Interviewer: The target is a tail assembly chaperone from Mycobacteriales: MTEKFHYTVGKKKITLPRFGNLPFGVIRKIRKLDEVEQLFTLFELVLDNDPDTLAIIDTMEQEAVQELIVAWQKDSGVTVGESEESADS

The starting antibody Fv, numbered sequentially along each chain, is: VH: EVQLVQSGAEVKKPGSSVKVSCKASGYISYYNVISWVRQAPGQGLEWMGEIFLGLGRTYYAQKFQGRVTITADESTSTAYMELSSLRSEDTAVYYCARVSFLLLYFDYWGQGTLVTVSS VL: NFMLTQPHSVSESPGKTVTISCTRSSGNVGSGYIQWYQQRPGSAPTTVIYRAIFRFSGVPDRFSGSIDSSSNSASLTISGLKTEDEADYYCQSYDFSENYAVFGGGTKLTVL

Predicted starting complex, target first:
Amino acid sequence: MTEKFHYTVGKKKITLPRFGNLPFGVIRKIRKLDEVEQLFTLFELVLDNDPDTLAIIDTMEQEAVQELIVAWQKDSGVTVGESEESADS
Amino acid sequence: EVQLVQSGAEVKKPGSSVKVSCKASGYISYYNVISWVRQAPGQGLEWMGEIFLGLGRTYYAQKFQGRVTITADESTSTAYMELSSLRSEDTAVYYCARVSFLLLYFDYWGQGTLVTVSS
Amino acid sequence: NFMLTQPHSVSESPGKTVTISCTRSSGNVGSGYIQWYQQRPGSAPTTVIYRAIFRFSGVPDRFSGSIDSSSNSASLTISGLKTEDEADYYCQSYDFSENYAVFGGGTKLTVL
């Protein structure tokens, strides 16, 4: 599978390589960093030649970034929680 | 370094509920995920579910859907797993484990909590 | 939904090499990432390998992991076996479509 991952942020669209296709070099560079630094470094490495997409991500609030990462890892859209405490299903 | 410290062993009667706590010490971020895994005596590891601490979102194994509730108190860095309608086959050691959010593996494990369900 | 199948037990002499397999029942073994955990008797599991090939901090380089797409399996290889390697070993993967973590049945390694 060589297809890209597509995601929508407001009215803008983001294209990333599929999470499972990230080069070993990316994983090797981030694996010893703390989680916040991993996140910043991951996007910088993946979007090195796509500053427009990086700029979109830079405008996102923390919750939206986590939702993007969850969707990217699952190779799907936003996943809704299944606990009774979920606001919506 | 992160440590996960779980509540003590419990002895329960069939039909009751148990709530096991898992307190994280050390650095815990908004992005952390806590999974719960159990191990019946002489058996293998069985994933029960997990919670995304920042989002509050949970996922449960189908086998436990309807009986398990995973919650967290982010202010105290503590996750909880509650299992209801206990049966003798629920006798197991219950582990919490942190999931490395971007690398997707269990990097730190709690010491385990033995729950014994006796008739 | 898929299962991960491991041999029930393996044994080998100190100084030798052992390989523990982990076969995925359906779908591509590479699509869910592969982890390996070690569990000594009476202890919590500890992480050995993540993302199929990366050693966790402090794990000796005699532990290695691999993927074989043709057999749809992952392997944990331990060279230069030591008696302290005697433990149960579990592979684990993710089913991203169902949001589940899946464990193999475990392999008891005996070092004779």
């Amino acid at each position: 599978m060589t297809e890209k991952f597509h995601y929508t942020v407001g009215k803008k669209k983001i294209t990333l390589p599929r999470f499972g296709n990230l080069p070993f070099g990316v994983i090797r560079k981030i694996r010893k960093l703390d989680e916040v630094e991993q996140l910043f470094t991951l996007f910088e490495l993946v979007l090195d030649n796509d500053p427009d997409t990086l700029a979109i991500i830079d405008t996102m609030e923390q919750e939206a970034v986590q939702e993007l990462i969850v969707a990217w890892q699952k190779d799907s859209g936003v996943t809704v929680g299944e606990s009774e405490e979920s606001a919506d299903s | 370094e992160v440590q996960l410290v779980q509540s003590g062993a419990e002895v329960k009667k069939p039909g009751s509920s148990v709530k096991v706590s898992c307190k994280a010490s050390g650095y815990i971020s908004y992005y952390n995920v806590i999974s719960w895994v159990r191990q019946a005596p002489g058996q293998g590891l069985e994933w029960m579910g997990e919670i995304f601490l920042g989002l509050g979102r949970t996922y449960y194994a189908q086998k436990f859907q309807g009986r398990v509730t995973i919650t967290a108190d982010e202010s105290t860095s503590t996750a909880y797993m509650e299992l209801s309608s206990l049966r003798s086959e629920d006798t197991a050691v219950y582990y919490c484990a942190r999931v490395s959010f971007l690398l997707l593996y269990f990097d730190y494990w709690g010491q385990g909590t033995l729950v014994t369900v006796s008739s | 939904n898929f299962m991960l199948t491991q041999p029930h037990s393996v044994s080998e002499s100190p100084g030798k090499t052992v390989t523990i397999s982990c076969t995925r029942s359906s779908g591509n073994v590479g699509s869910g990432y592969i982890q390996w955990y070690q569990q000594r008797p009476g202890s919590a599991p500890t992480t050995v390998i993540y993302r199929a090939i990366f050693r966790f901090s402090g794990v000796p380089d005699r532990f290695s992991g691999s993927i074989d797409s043709s057999s749809n399996s992952a392997s944990l290889t331990i060279s230069g076996l030591k008696t302290e390697d005697e433990a149960d070993y579990y592979c684990q993967s993710y089913d991203f479509s169902e949001n589940y973590a899946v464990f193999g049945g475990g392999t008891k390694l005996t070092v004779l």

Designer: All structures and outcomes here are computed predictions, not measurements.

Interviewer: With H: and L: marking the heavy and light chains, and target residues unprefixed, how does H:Val99Thr/H:Leu104Gln/L:Asn99Asp fare?

Designer: It ranks worse than the start. H:Leu104 originally rests against Gln73, while H:Val99 and L:Asn99 graze Glu35 and Lys74. The variant cannot be placed reliably, so its contacts offer no explanation.

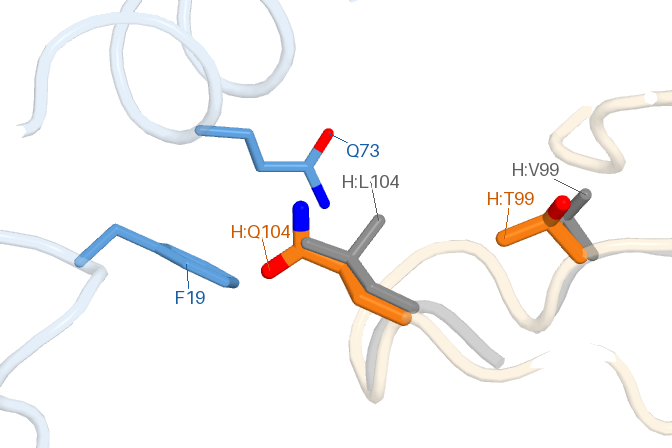
H:Leu104Gln and H:Val99Thr with Phe19 and Gln73, showing old side chains gray, new ones orange and target residues blue. These views use one predicted model apiece and draw its polar contacts as dashes; the text counts only contacts that most of the models share.

Interviewer: What about H:Asn32Tyr/H:Arg57Thr/L:Phe54Ser?

Designer: Predicted affinity decreases. In the start, H:Asn32 hydrogen-bonds to Glu35, H:Arg57 forms a salt bridge with Glu67, and L:Phe54 covers Phe24, Ile27 and Arg31. Removing that charge and ring could be costly, but the new pose is too uncertain to tell.

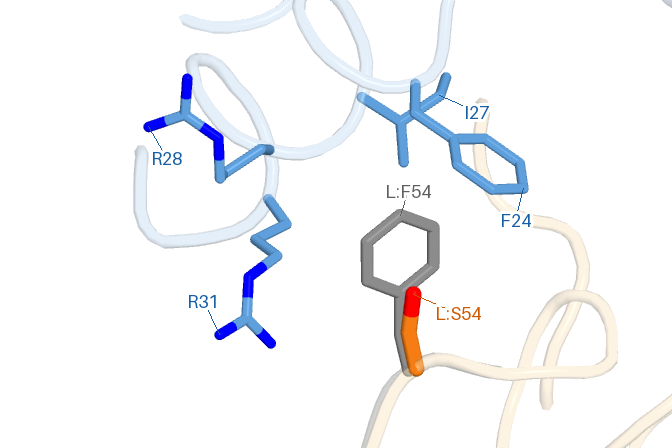
L:Phe54Ser, laid onto the earlier pose, with Phe24, Ile27, Arg28 and Arg31.

Interviewer: And H:Asn32Ser/L:Tyr33Phe/L:Phe96Leu?

Designer: This ranks far better and becomes the running best. H:Ser32 keeps the Glu35 hydrogen bond, L:Phe33 retains Phe19 but leaves Gly20, and L:Leu96 meets Ser76 instead of Lys74. Elsewhere, H:Tyr27 gains Asp34, while H:Tyr31 gains Val36 and a backbone hydrogen bond with Gln66. The smaller serine may let CDR-H1 settle closer, though no mutation is tested alone.

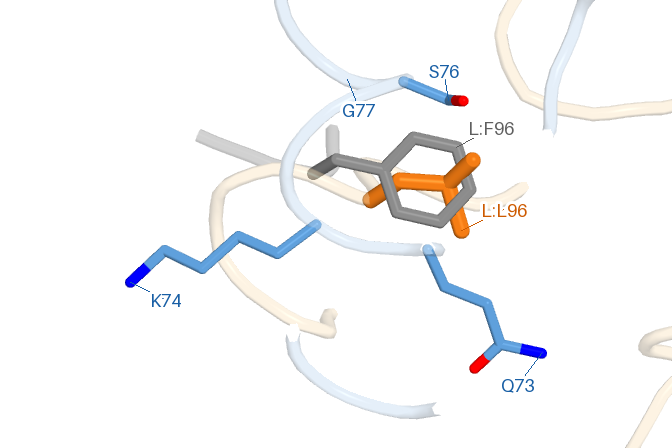
L:Phe96Leu with Gln73, Lys74, Ser76 and Gly77.

Interviewer: How does H:Tyr59Lys/L:Arg51Pro/L:Leu96Ile compare?

Designer: It is far inferior by the score. H:Lys59 gives up a faint Val70 contact, L:Pro51 still meets Ile27, and L:Ile96 trades Ser76 for Gln73 and Lys74. H:Leu102 gains a backbone hydrogen bond with Gln73, but the bonds from H:Tyr31 to Gln66 and L:Tyr50 to Arg31 disappear, as does H:Leu103's contact with Ile30. Proline or the beta-branched isoleucine may distort its loop.

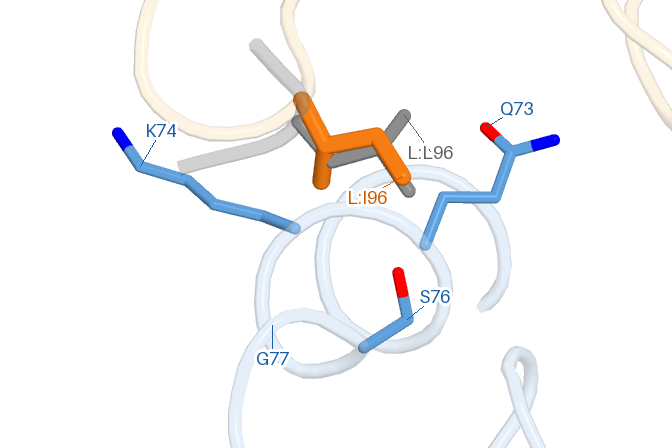
L:Leu96Ile with Gln73, Lys74, Ser76 and Gly77.

Interviewer: What does H:Tyr30Phe/H:Tyr31Leu/L:Ser97Lys do?

Designer: It is expected to reduce affinity. H:Phe30 loses Glu63, and H:Leu31 picks up Glu35 but loses Gln62, Val65 and the Gln66 backbone bond. L:Lys97 leaves Gly77, and H:Phe52 leaves Gln66. A new backbone bond between H:Phe101 and Glu35 apparently fails to compensate.

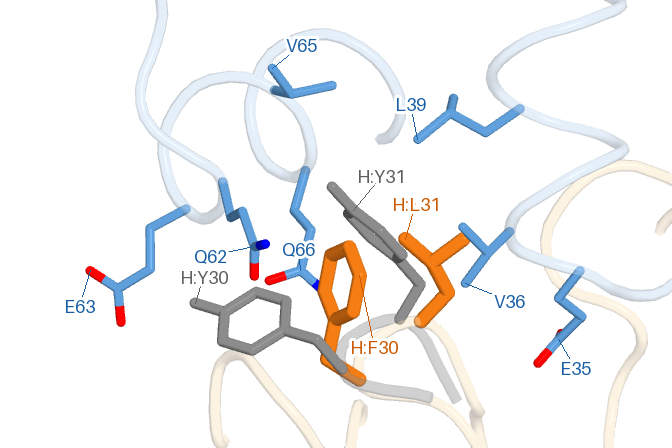
H:Tyr31Leu and H:Tyr30Phe with Glu35, Gln62, Glu63, Val65 and Gln66.

Interviewer: And H:Tyr27Lys/H:Leu102Arg/H:Leu104Asn?

Designer: Predicted affinity decreases sharply. H:Lys27 adds a salt bridge to Asp34, but H:Arg102 loses Gln38 and Leu39, and H:Asn104 hardly reaches Gln73. The binder shifts, and H:Tyr31 exchanges Val36, Gln62 and its Gln66 bond for Ile69. A charge beside the hydrophobic Leu42 and Ile69 is a plausible penalty.

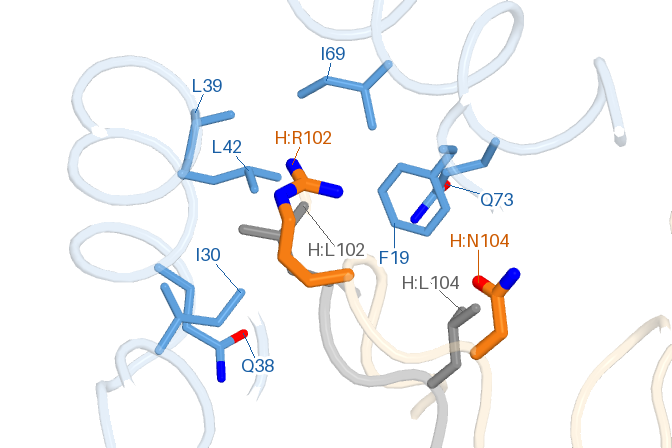
H:Leu102Arg and H:Leu104Asn with Gln38, Leu39, Leu42, Ile69 and Gln73.

Interviewer: What happens with H:Tyr31Phe/H:Phe52Leu/L:Ser31Asn?

Designer: The variant is more likely to bind, by the model, and all three mutations carry forward. H:Phe31 keeps tyrosine's packing without its Gln66 backbone bond, and H:Leu55 now makes such a bond. H:Leu52 only brushes Gln66 and Val70, where the ring had packed, and L:Asn31 just reaches Gly20. These contacts do not clearly explain the gain.

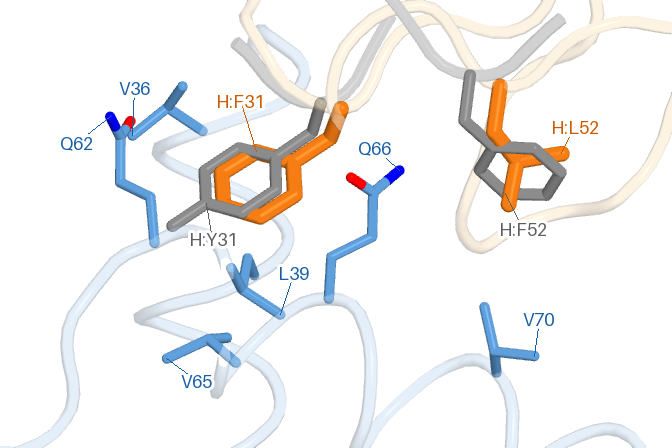
H:Tyr31Phe and H:Phe52Leu with Val36, Leu39, Gln66 and Val70.

Interviewer: What about H:Phe31Tyr/L:Asn99Arg?

Designer: Predicted affinity increases, making this the running best. The restored tyrosine touches the same residues as phenylalanine. L:Asn99 only grazes Lys74, whereas the longer arginine hydrogen-bonds to Gln73. That bond may be the reason, although the two mutations are not separated.

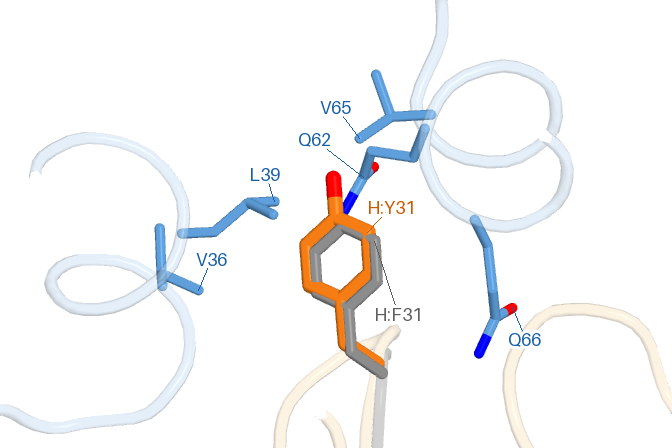
H:Phe31Tyr with Val36, Leu39, Gln62, Val65 and Gln66.

Interviewer: How does H:Gly54Val/L:Leu96Ile fare?

Designer: It ranks far worse. H:Val54 skims Glu63 as well as Gln66, and L:Ile96 presses on Gln73, which leucine only brushes. L:Ser97 gains Lys74, but H:Tyr27 loses Asp34, H:Tyr30 loses Gln66 and L:Phe33 loses Phe19. Both steps containing L:Ile96 fall steeply, which casts suspicion on it without isolating it.

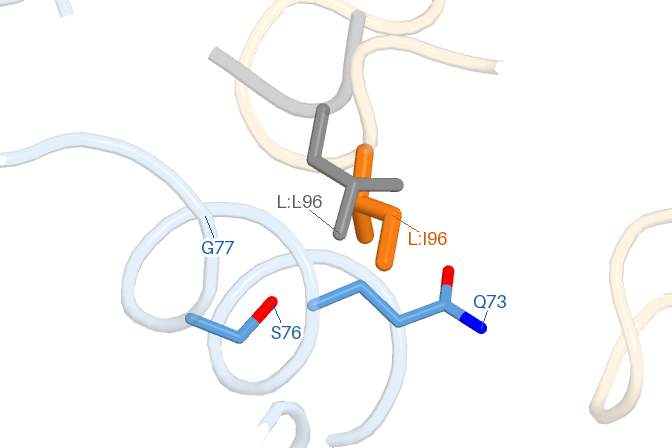
L:Leu96Ile with Gln73, Ser76 and Gly77.

Interviewer: And H:Ser100Lys/L:Arg55Tyr?

Designer: It ranks about the same and is not kept. Serine scarcely meets the target, while H:Lys100 lies against Glu35 and hydrogen-bonds to the Leu33 backbone. L:Tyr55 turns a faint Arg31 contact into a backbone bond, and H:Leu103 gains Gln38. Extra contacts need not raise predicted affinity.

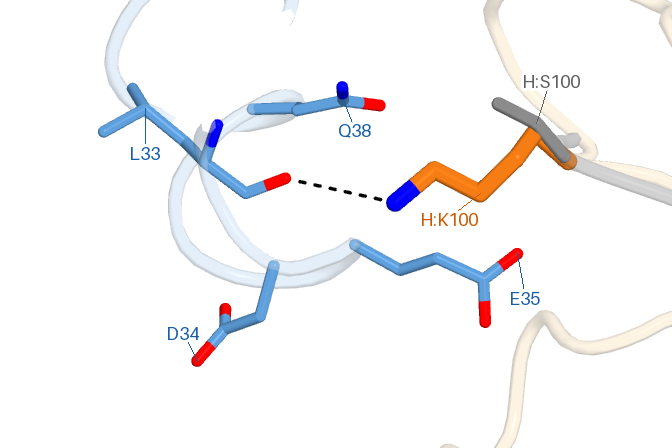
H:Ser100Lys with Leu33, Asp34, Glu35 and Gln38.

Interviewer: What does H:Leu104Ser/L:Arg51Trp/L:Ser97Asp do?

Designer: By the model, this variant is less likely to bind. H:Ser104 nearly loses Gln73, L:Trp51 keeps Ile27, and L:Asp97 leaves Gly77 to hover by Lys74 and Asp75. L:Phe33 also loses Phe19. Reduced packing, or repulsion between the aspartates, could be responsible.

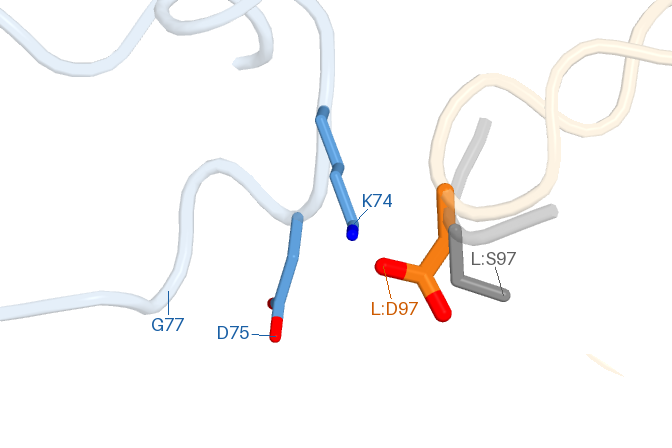
L:Ser97Asp with Lys74, Asp75 and Gly77.

Interviewer: How about H:Leu52Ser/H:Arg57Glu/L:Arg99Leu?

Designer: This is expected to reduce affinity greatly. H:Ser52 gains a hydrogen bond to Gln66, but H:Glu57 loses the Glu67 salt bridge, and H:Leu55 leaves Glu67 too. L:Leu99 swaps the Gln73 bond for contact with Lys74. Reversing the charge near Glu67 probably contributes.

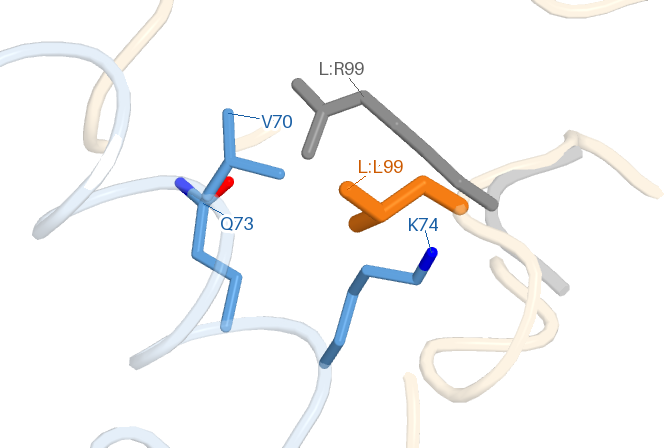
L:Arg99Leu with Val70, Gln73 and Lys74.

Interviewer: And H:Tyr30Phe/H:Tyr31Leu/H:Leu52Thr?

Designer: The result is inferior by the score. H:Phe30 trades Glu63 for Val36, H:Leu31 again trades Gln62 and Val65 for Glu35, and H:Thr52 drops a slight Val70 contact. Thinner coverage of the helix bearing Gln62 may matter.

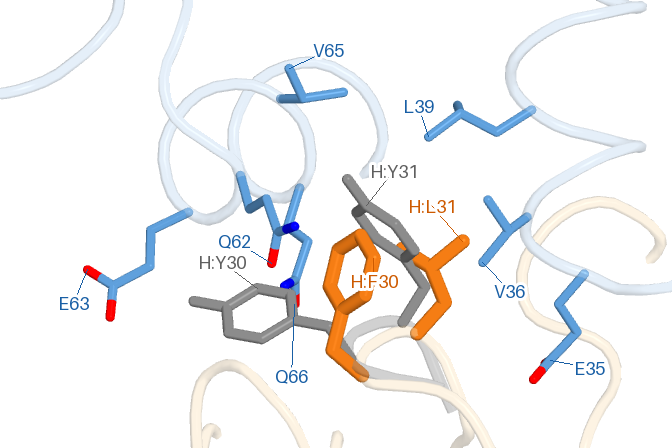
H:Tyr31Leu and H:Tyr30Phe with Glu35, Val36, Gln62, Glu63 and Val65.

Interviewer: Where does H:Tyr30Thr/H:Leu102Trp/L:Ser97Ala stand?

Designer: It ranks worse. H:Thr30 replaces packing along Gln62, Glu63 and Gln66 with a Gln62 hydrogen bond. H:Trp102 bonds to the Glu35 backbone but loses Leu42. L:Ala97 keeps Gly77 and adds a backbone bond with Lys74, while H:Tyr27 loses Asp34. Tryptophan may be too bulky to sit as leucine does.

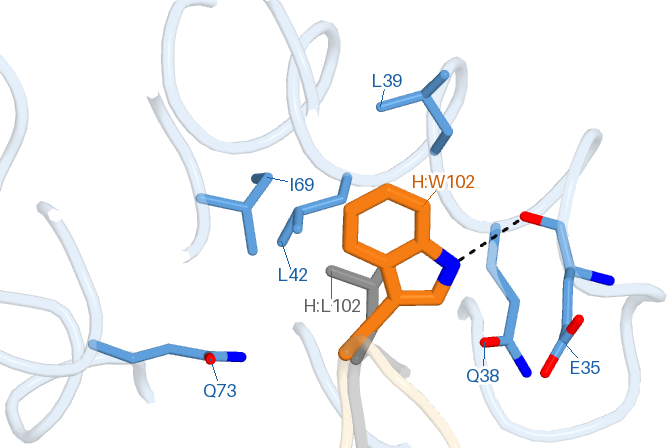
H:Leu102Trp with Glu35, Gln38, Leu39, Leu42 and Ile69.

Interviewer: What about H:Tyr30Asn/H:Tyr31Ile/L:Glu98His?

Designer: Predicted affinity is essentially unchanged, so the running best stays. H:Asn30 swaps its packing for a Gln62 hydrogen bond, H:Ile31 meets only Glu35 and Gln66, and H:Leu55 loses its Gln66 bond. Neither L:Glu98 nor L:His98 holds a lasting contact. The contacts don't explain this tolerance, but it suggests neither tyrosine is indispensable.

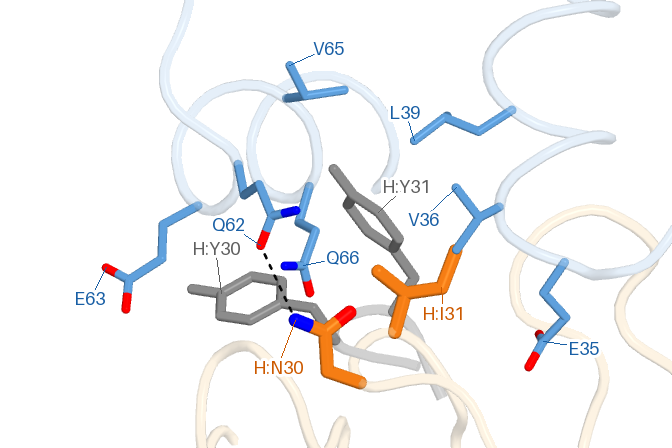
H:Tyr31Ile and H:Tyr30Asn with Glu35, Val36, Gln62 and Gln66.

Interviewer: And H:Ser29Leu/H:Gly54His/L:Ile53Leu?

Designer: Binding becomes less likely, by the model. H:Leu29 touches Glu35 but lacks serine's hydrogen-bonding hydroxyl. H:His54 leans on Gln66, which glycine only skims, and H:Leu55 loses its bond there. L:Leu53 keeps Phe24. The missing hydroxyl or crowding in CDR-H2 may account for the drop.

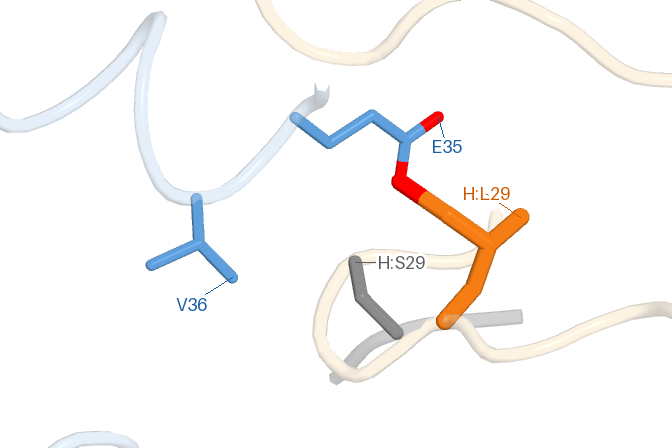
H:Ser29Leu with Glu35 and Val36.

Interviewer: Which design ranks best overall?

Designer: The one from the H:Phe31Tyr/L:Asn99Arg step, which ranks far better than the start and has a confidently predicted interface. It differs from the start by H:Asn32Ser/H:Phe52Leu/L:Ser31Asn/L:Tyr33Phe/L:Phe96Leu/L:Asn99Arg, and its sequence is: VH: EVQLVQSGAEVKKPGSSVKVSCKASGYISYYSVISWVRQAPGQGLEWMGEILLGLGRTYYAQKFQGRVTITADESTSTAYMELSSLRSEDTAVYYCARVSFLLLYFDYWGQGTLVTVSS VL: NFMLTQPHSVSESPGKTVTISCTRSSGNVGNGFIQWYQQRPGSAPTTVIYRAIFRFSGVPDRFSGSIDSSSNSASLTISGLKTEDEADYYCQSYDLSERYAVFGGGTKLTVL

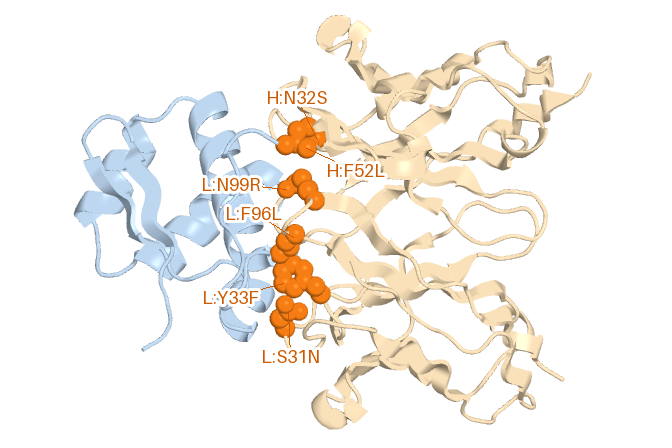
The whole final complex, with the target pale blue, the binder pale orange and side chains that differ from the start as orange spheres.

Interviewer: What does this target want from a binder?

Designer: The predictions favor a hydrophobic CDR-H3 against its helices: H:Phe101 on Ile69 and Val70, H:Leu102 on Leu39 and Leu42, H:Leu103 on Ile27 and Ile30, and H:Leu104 on Gln73. Alongside, L:Phe33 covers Phe19, and L:Ile53 and L:Phe54 cover Phe24. Around that core they favor small hydrogen-bonding side chains, H:Ser29 and H:Ser32, at Glu35, and long basic ones, H:Arg57 and L:Arg99, at Glu67 and Gln73. H:Tyr30 and H:Tyr31 pack broadly, though an asparagine and isoleucine pair is tolerated.

Because mutations come in groups, the cautions are inferences. The predictions disfavor charge or bulk replacing H:Leu102, polar replacements for H:Leu104, losing H:Arg57, enlarging H:Gly54, pairing H:Phe30 with H:Leu31, and isoleucine in place of L:Leu96.